# Designing a helical minibinder against the DjlA N-terminal domain

The target was a co-chaperone DjlA N-terminal domain-containing protein from Alteromonadales.

Target sequence: MILARLRRLLSSEQDSGIKQSEVDARLACAALLLEVSRSDGSQSPEEKAAIWHLLEEGFSLSERELRLLFDQALEVSEEASDLFAFTSVAKKNLSQAQKIALIQGLWRVAYADGDLDPQEEGVIRKVADLLYVSHGDYIQAKLAAQPAQ

Starting binder: SPREREEVLRDLSQLAGRLWRMVRAGQGTPQIRALLRRAWILFERVLSGDEAAIEQGRRAYEEAMRILAQ

Structure prediction before any mutation:
């Protein structure tokens, strides 16, 4: 369902030469970032802005590509809150280094409004477990995500 | 208009990105965080098709740029 929807919605961007596995990975990452921001029952503007910036940096996307990706990820996330499904797509399409970078991104979202919520932490731990990210890499990603102050 | 909508979306997303980078760099004063929240809220409203938010977004962008130019 999610992959079929991704392919249909993003087919017009196939002319850019991007691989379908890369499209799937982009949407899965965006959806997971949004799931973390929703885990405490709200999505702050700071968290959404963090997600936008992370996707821009992580995938070197143009502003137009970002708007399409973000809209699609919001739509998919709102239709089905299915952490396992998003994580399965990420597991299939990401390298181990990219999985660790995703965990760091999830932490950056959790730190975005200044308050780390236990429910957000729980979701990030579950995703890391499902992606087989080691405890050491999980901790390093958390430390690396902390904002300057 | 569609052209105005696209311009405001571009301006608000670029503004939000700049403000977010300031927050990550330790420059997240209450004023900077308030500008970020407003820019993002208006961006989302325009993105979701709220045409009334287009003019509000333009005004918010202009005010934020004036404040940041200080």
């Amino acid at each position: 369902m999610i992959l079929a929807r991704l392919r249909r919605l993003l087919s017009s961007e196939q002319d850019s030469g991007i691989k379908q596995s890369e499209v799937d990975a982009r949407l899965a990452c965006a959806a997971l970032l949004l799931e973390v921001s929703r885990s405490d029952g709200s999505q702050s503007p700071e968290e959404k802005a963090a997600i936008w910036h992370l996707l821009e940096e992580g995938f070197s996307l143009s502003e137009r590509e970002l708007r399409l990706l973000f809209d699609q990820a919001l739509e998919v996330s709102e239709e089905a809150s299915d952490l396992f499904a998003f994580t399965s797509v990420a597991k299939k399409n990401l390298s181990q280094a990219q999985k660790i970078a995703l965990i760091q991104g999830l932490w950056r979202v959790a730190y975005a409004d200044g308050d780390l919520d236990p429910q957000e932490e729980g979701v990030i731990r579950k995703v890391a477990d499902l992606l087989y990210v080691s405890h050491g890499d999980y901790i390093q990603a958390k430390l690396a995500a902390q904002p300057a102050q | 208009s569609p052209r105005e909508r696209e311009e405001v979306l571009r301006d608000l997303s670029q503004l939000a990105g700049r403000l977010w980078r300031m927050v990550r760099a330790g420059q997240g004063t209450p004023q900077i965080r308030a500008l970020l929240r407003r820019a993002w809220i208006l961006f989302e409203r325009v993105l979701s098709g709220d045409e009334a938010a287009i003019e509000q977004g333009r005004r918010a962008y202009e005010e934020a740029m004036r404040i940041l130019a200080q």

Every structure and outcome here came from computation, and no affinity was measured.

## Around the target's Glu63 and Ala112

The first trial put isoleucine in place of the binder's Leu9, in helix 1, and was predicted to stabilize the complex. Leucine had rested against the target's Arg67, whereas isoleucine leaned on Glu63. Its branch near the backbone may have fitted better against the carbon stem of that glutamate. This design became the reference, the best so far, on which further edits were made.

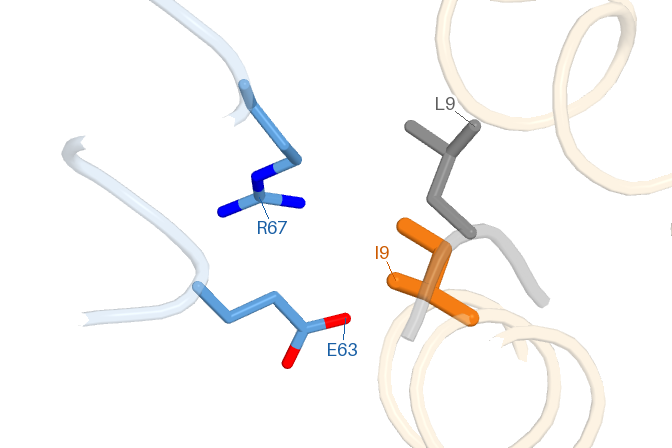
Isoleucine (new, orange) in place of Leu9 (old, gray), with the target's Glu63 and Arg67 (blue). Throughout, dashed lines are the polar contacts of just the one model drawn; the text goes by what most predictions agree on, which may be fewer bonds.

With asparagine in place of Ile9, the predicted effect was strongly negative. The polar side chain only grazed the target's Glu63 and Arg67, which suggested that this position needed nonpolar bulk despite its charged neighbors. Ile9 stayed.

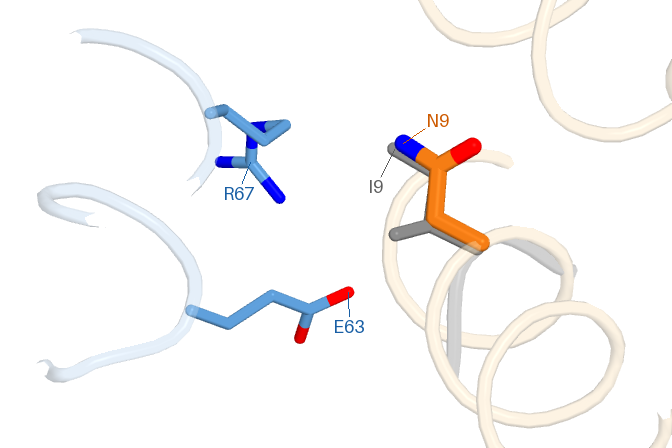
Asparagine in place of Ile9, with the target's Glu63 and Arg67.

Serine in place of Val23, also in helix 1, was predicted to destabilize the complex. Valine had brushed the target's Ala112 and Pro147, while serine made no lasting contact. The binder's Arg33 lost its hydrogen bond to the backbone of target Ala112, and new polar contacts with the target's His53 and Glu57 apparently did not compensate. The reference stood.

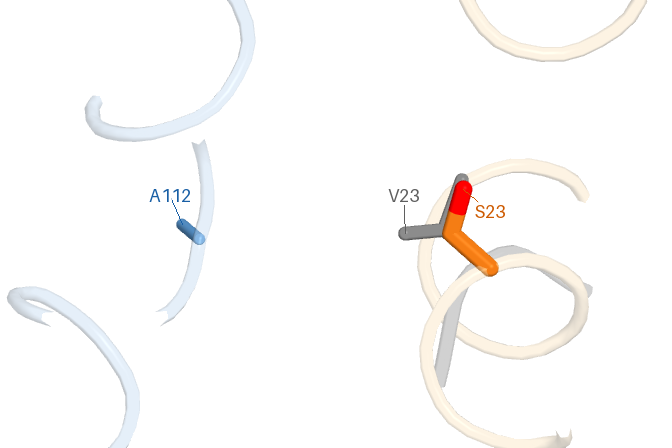
Serine in place of Val23, with the target's Ala112.

## Helix 2 against the target's Pro45 to Trp52

Tyrosine in place of Arg37 had a large negative predicted effect. Arginine had lain against the target's Pro45 and Glu46, forming a salt bridge with the latter. A neutral ring could not supply that charge pairing, a plausible cause, though the variant could not be placed reliably on the target. Arg37 was kept.

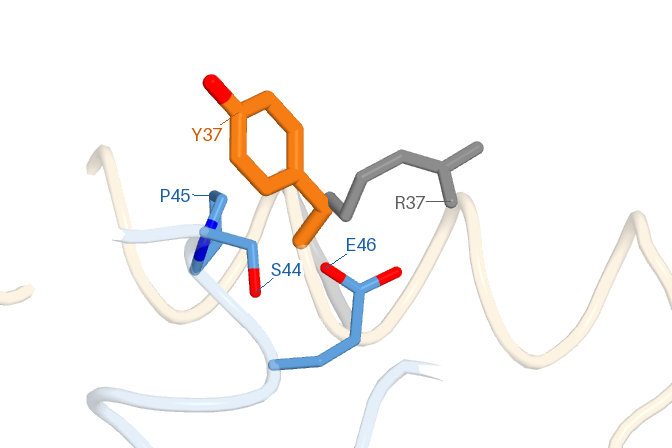
Tyrosine in place of Arg37, laid onto the earlier pose, with the target's Ser44, Pro45 and Glu46.

The next trial combined phenylalanine in place of Ile41 with leucine in place of Phe43, and was predicted to destabilize the complex greatly. Ile41 had touched the target's Pro45, and Phe43 its Trp52. The variant's binding mode was uncertain, and neither edit could be blamed alone. Both were dropped.

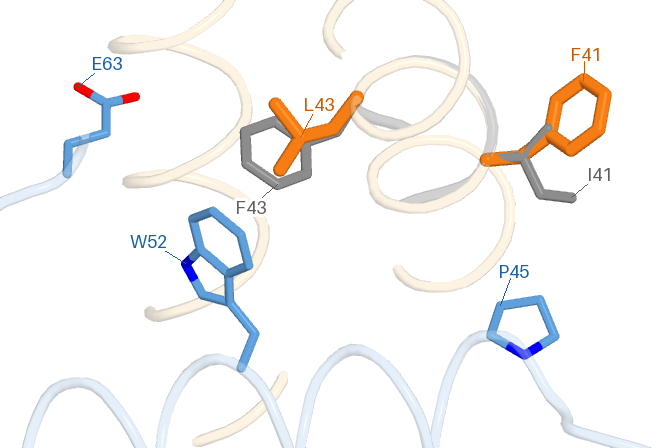
Phenylalanine in place of Ile41 and leucine in place of Phe43, laid onto the earlier pose, with the target's Pro45, Trp52 and Glu63.

For arginine in place of Trp40, the predicted effect was sharply negative. The broad indole had covered the target's Pro45, Lys48, Ala49, Trp52 and Phe70. No dependable arrangement emerged for the variant, but a flexible cation seemed a poor match for a largely nonpolar patch beside a lysine. Trp40 remained.

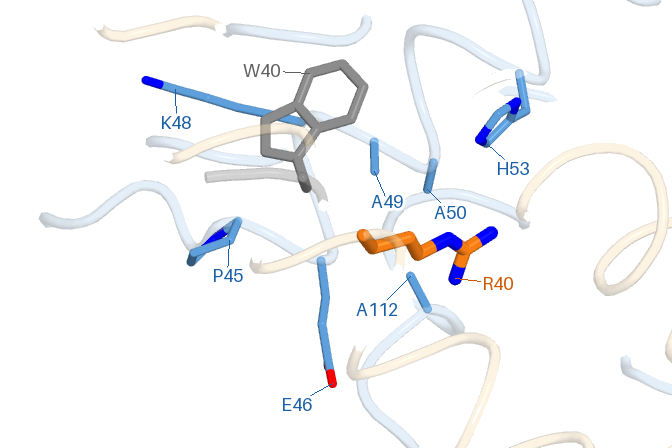
Arginine in place of Trp40, with target residues including Pro45, Lys48 and Ala49.

## The target's Trp52 and its neighbors

Phenylalanine in place of Ser13, in helix 1, was predicted to stabilize the complex. Serine had scarcely reached the target's Trp52 and His53. The ring settled against both, along with Glu56, Glu63 and Leu66, and the backbone at position 13 hydrogen-bonded to His53. Filling this space probably outweighed the loss of two links: binder Arg33 to target Ala112, and binder Trp40 to target Phe70. This became the reference.

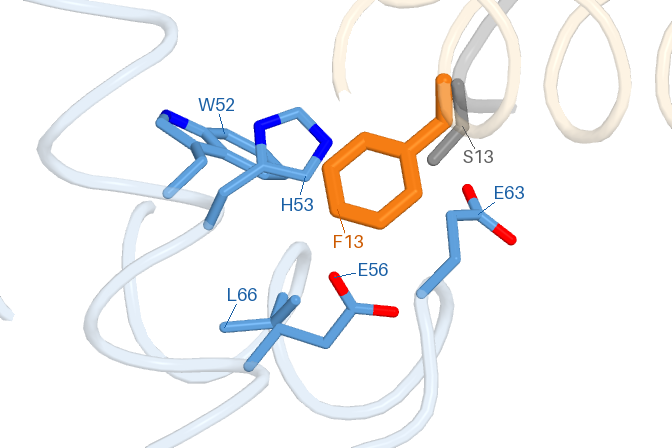
Phenylalanine in place of Ser13, with the target's Trp52, His53, Glu56, Glu63 and Leu66.

Leucine in place of Ile9, together with valine in place of Glu44 in helix 2, had a strongly negative predicted effect. The variant could not be positioned with confidence. Valine could not keep Glu44's salt bridge to the target's Lys48, but giving up the isoleucine beside target Glu63 may also have mattered. Neither edit was retained.

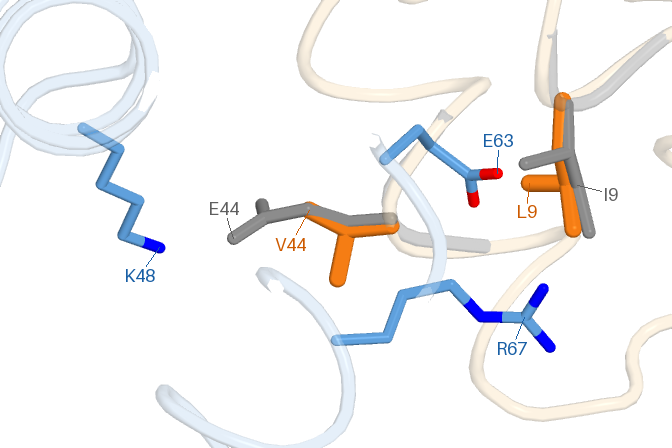
Leucine in place of Ile9 and valine in place of Glu44, laid onto the earlier pose, with the target's Lys48, Glu63 and Arg67.

On its own, isoleucine in place of Phe43 was predicted to destabilize the complex severely. The variant's placement was unresolved. Since the earlier leucine variant had also fared badly, the target's Trp52 seemed to favor an aromatic partner over a smaller aliphatic one. Phe43 stayed.

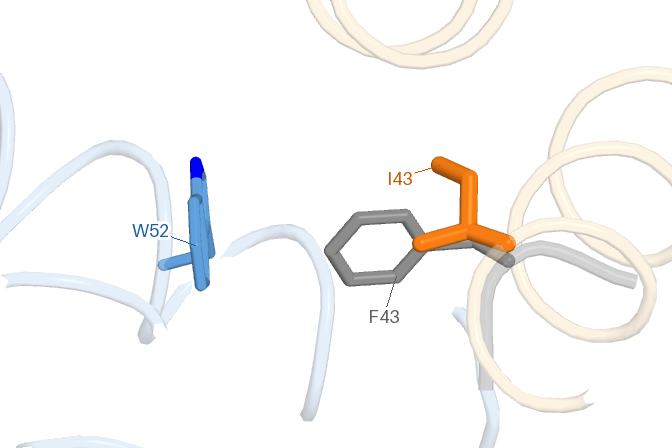
Isoleucine in place of Phe43, with the target's Trp52.

Aspartate in place of Glu44 gave a large negative predicted effect. It preserved the charge but shortened the side chain by a methylene, and it is less comfortable in a helix. Reach toward the target's Lys48 or helix stability could have suffered, though no trustworthy model of the complex emerged to tell. The reference was unchanged.

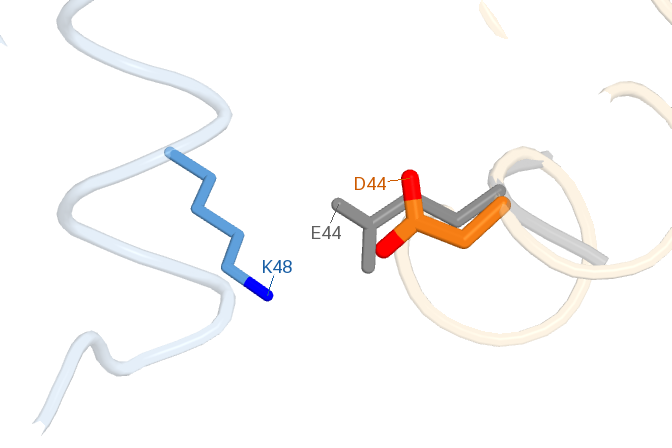
Aspartate in place of Glu44, laid onto the earlier pose, with the target's Lys48.

## Around the target's His53 and Arg67

Tyrosine in place of Trp20, in helix 1, and tyrosine in place of Leu47, in helix 2, were together predicted to destabilize the complex greatly. Tyr20 kept contact with the target's Ala50 and His53 but lost Leu54. Tyr47 still met the target's Arg67 and added a hydrogen bond to its Asp71. Meanwhile, the backbones of binder Phe13 and Gly17 lost their hydrogen bonds to His53, possibly the greater cost. The pair was discarded.

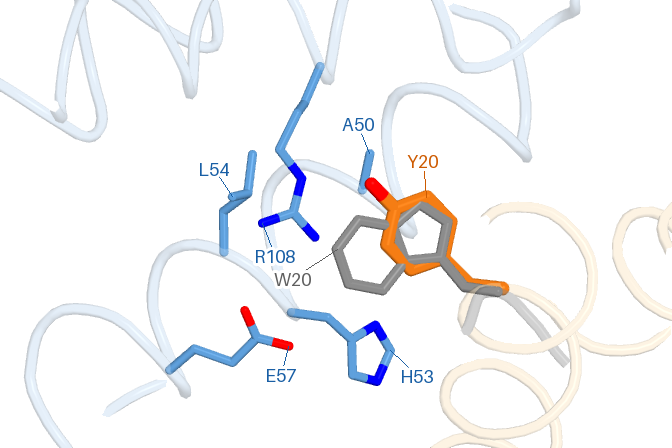
Tyrosine in place of Trp20, with target residues including Ala50, His53 and Leu54.

The predicted effect of methionine in place of Phe13, with leucine in place of Arg21, was strongly negative. Methionine retained only the target's Trp52 and Glu63 from the ring's footprint. Leu21 touched the target's His53, where arginine had skimmed its Glu57, and binder Gly17 lost its hydrogen bond to His53. Poorer filling at position 13 was plausible, but was not tested alone. Neither edit was kept.

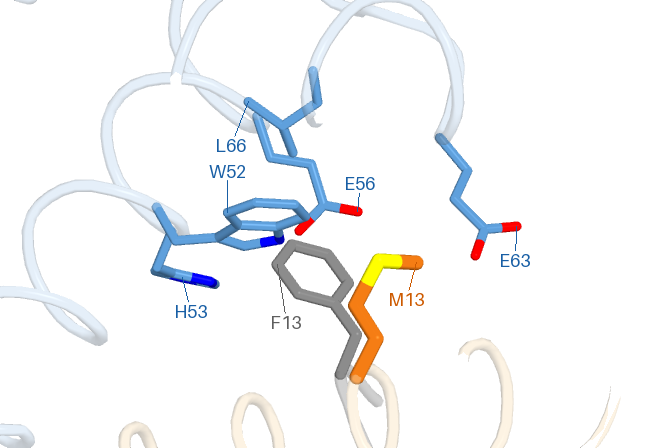
Methionine in place of Phe13, with the target's Trp52, His53, Glu56, Glu63 and Leu66.

Histidine in place of Ile9, plus alanine in place of Leu47, was predicted to destabilize the complex severely. Nonpolar bulk was given up beside both Glu63 and Arg67 of the target. Either loss could have been responsible, and the binding mode was left in doubt. The reference held.

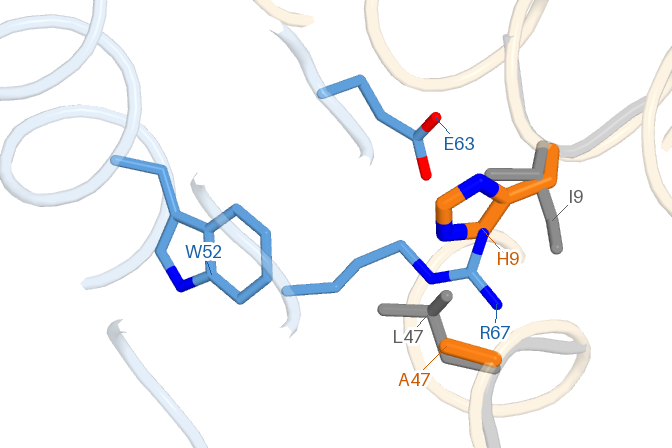
Histidine in place of Ile9 and alanine in place of Leu47, laid onto the earlier pose, with the target's Trp52, Glu63 and Arg67.

Another trial paired leucine in place of Ile9 with tyrosine in place of Trp40, and the predicted effect was heavily negative. No reliable complex was obtained. A smaller ring may have covered the target's Pro45, Lys48, Ala49 and Trp52 less well, although its effect could not be separated from the leucine's. Both were set aside.

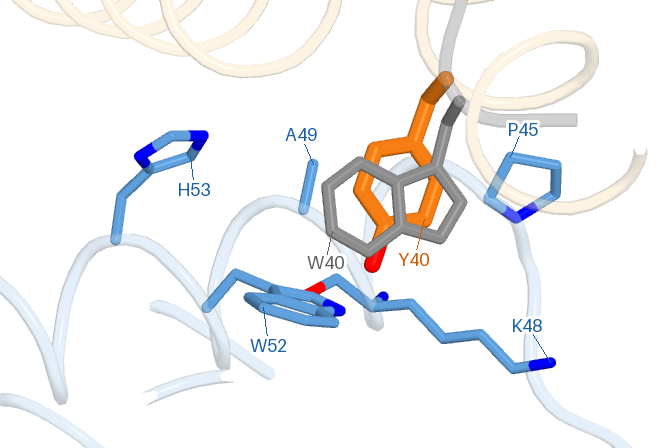
Tyrosine in place of Trp40, with the target's Pro45, Lys48, Ala49, Trp52 and His53.

Lysine in place of Arg21, with phenylalanine in place of Ile41, was predicted to destabilize the complex markedly. Lysine lay against the target's His53, while Phe41 failed to maintain contact with its Pro45. The backbone hydrogen bond from binder Phe13 to His53 disappeared, and a new salt bridge from binder Arg33 to target Glu46 apparently fell short of making up for these losses. Neither edit was carried forward.

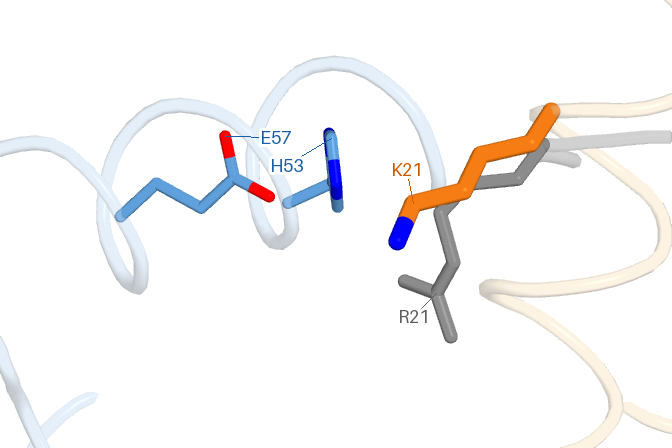
Lysine in place of Arg21, with the target's His53 and Glu57.

## The target's Arg108 and C-terminal tail

Histidine in place of Arg24, in helix 1, had an essentially neutral predicted effect. It relieved the closeness of like charges with the target's Arg108 but lost a hydrogen bond to the backbone of its Ala145. Contact with both residues persisted, as did a backbone-to-backbone hydrogen bond with target Ala148. Gain and loss may have cancelled, and Arg24 stayed.

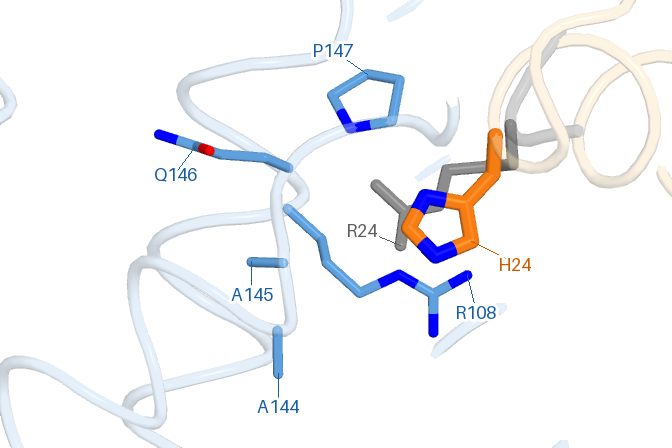
Histidine in place of Arg24, with the target's Arg108 and Ala144 to Pro147.

Isoleucine in place of Trp20, together with tyrosine in place of Arg24, was predicted to stabilize the complex. Ile20 kept only the contact with the target's Ala50. Tyr24 lay against the target's Arg108 without repelling it and hydrogen-bonded to its backbone, losing the bond to Ala145 but keeping that to Ala148. Binder Arg33 regained its hydrogen bond to the backbone of target Ala112. Credit could not be divided between the edits, and both were kept.

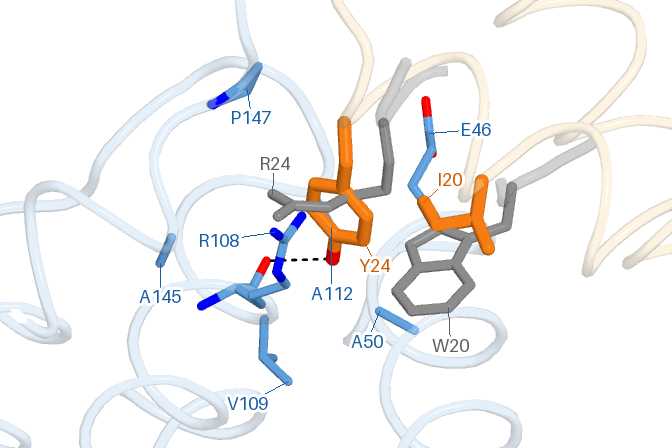
Isoleucine in place of Trp20 and tyrosine in place of Arg24, with target residues including Ala50, Arg108 and Ala112.

## The whole interface

That last design was the best overall. With Ile9, Phe13, Ile20 and Tyr24, it had a confidently modelled interface and was predicted to form a far more stable complex than the starting binder.

Final binder: SPREREEVIRDLFQLAGRLIRMVYAGQGTPQIRALLRRAWILFERVLSGDEAAIEQGRRAYEEAMRILAQ

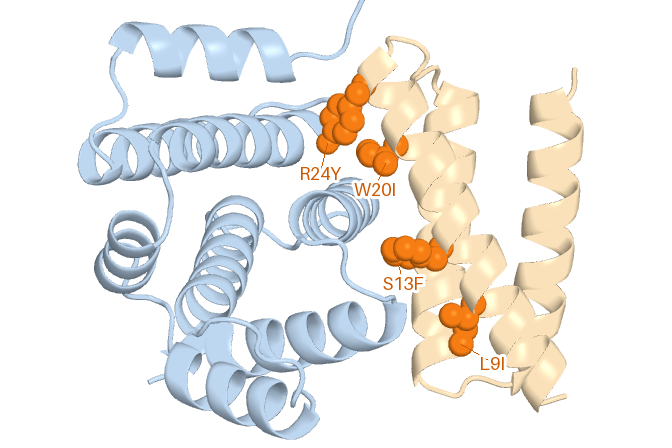
The final complex, with the target pale blue, the binder pale orange and side chains that differ from the start as orange spheres.

The predictions favored aromatic residues around the target's Trp52, supplied by the binder's Phe13, Trp40 and Phe43. They also favored full-length charged partners: binder Arg37 for target Glu46, and binder Glu44 for target Lys48. Binder position 9 did best with isoleucine against target Glu63, and position 23 preferred valine to serine. Ile20 and Tyr24 were favored as a pair, facing the target's Ala50 and Arg108. Support for the binder's Arg21, Ile41 and Leu47 was weaker, since they were only changed in combination.

The predictions argued against polar residues at binder position 9, against replacing the aromatics around target Trp52, and against removing or shortening either helix 2 salt-bridge partner. Designs that lost backbone hydrogen bonds to the target's His53 were also disfavored, even when they gained contacts elsewhere.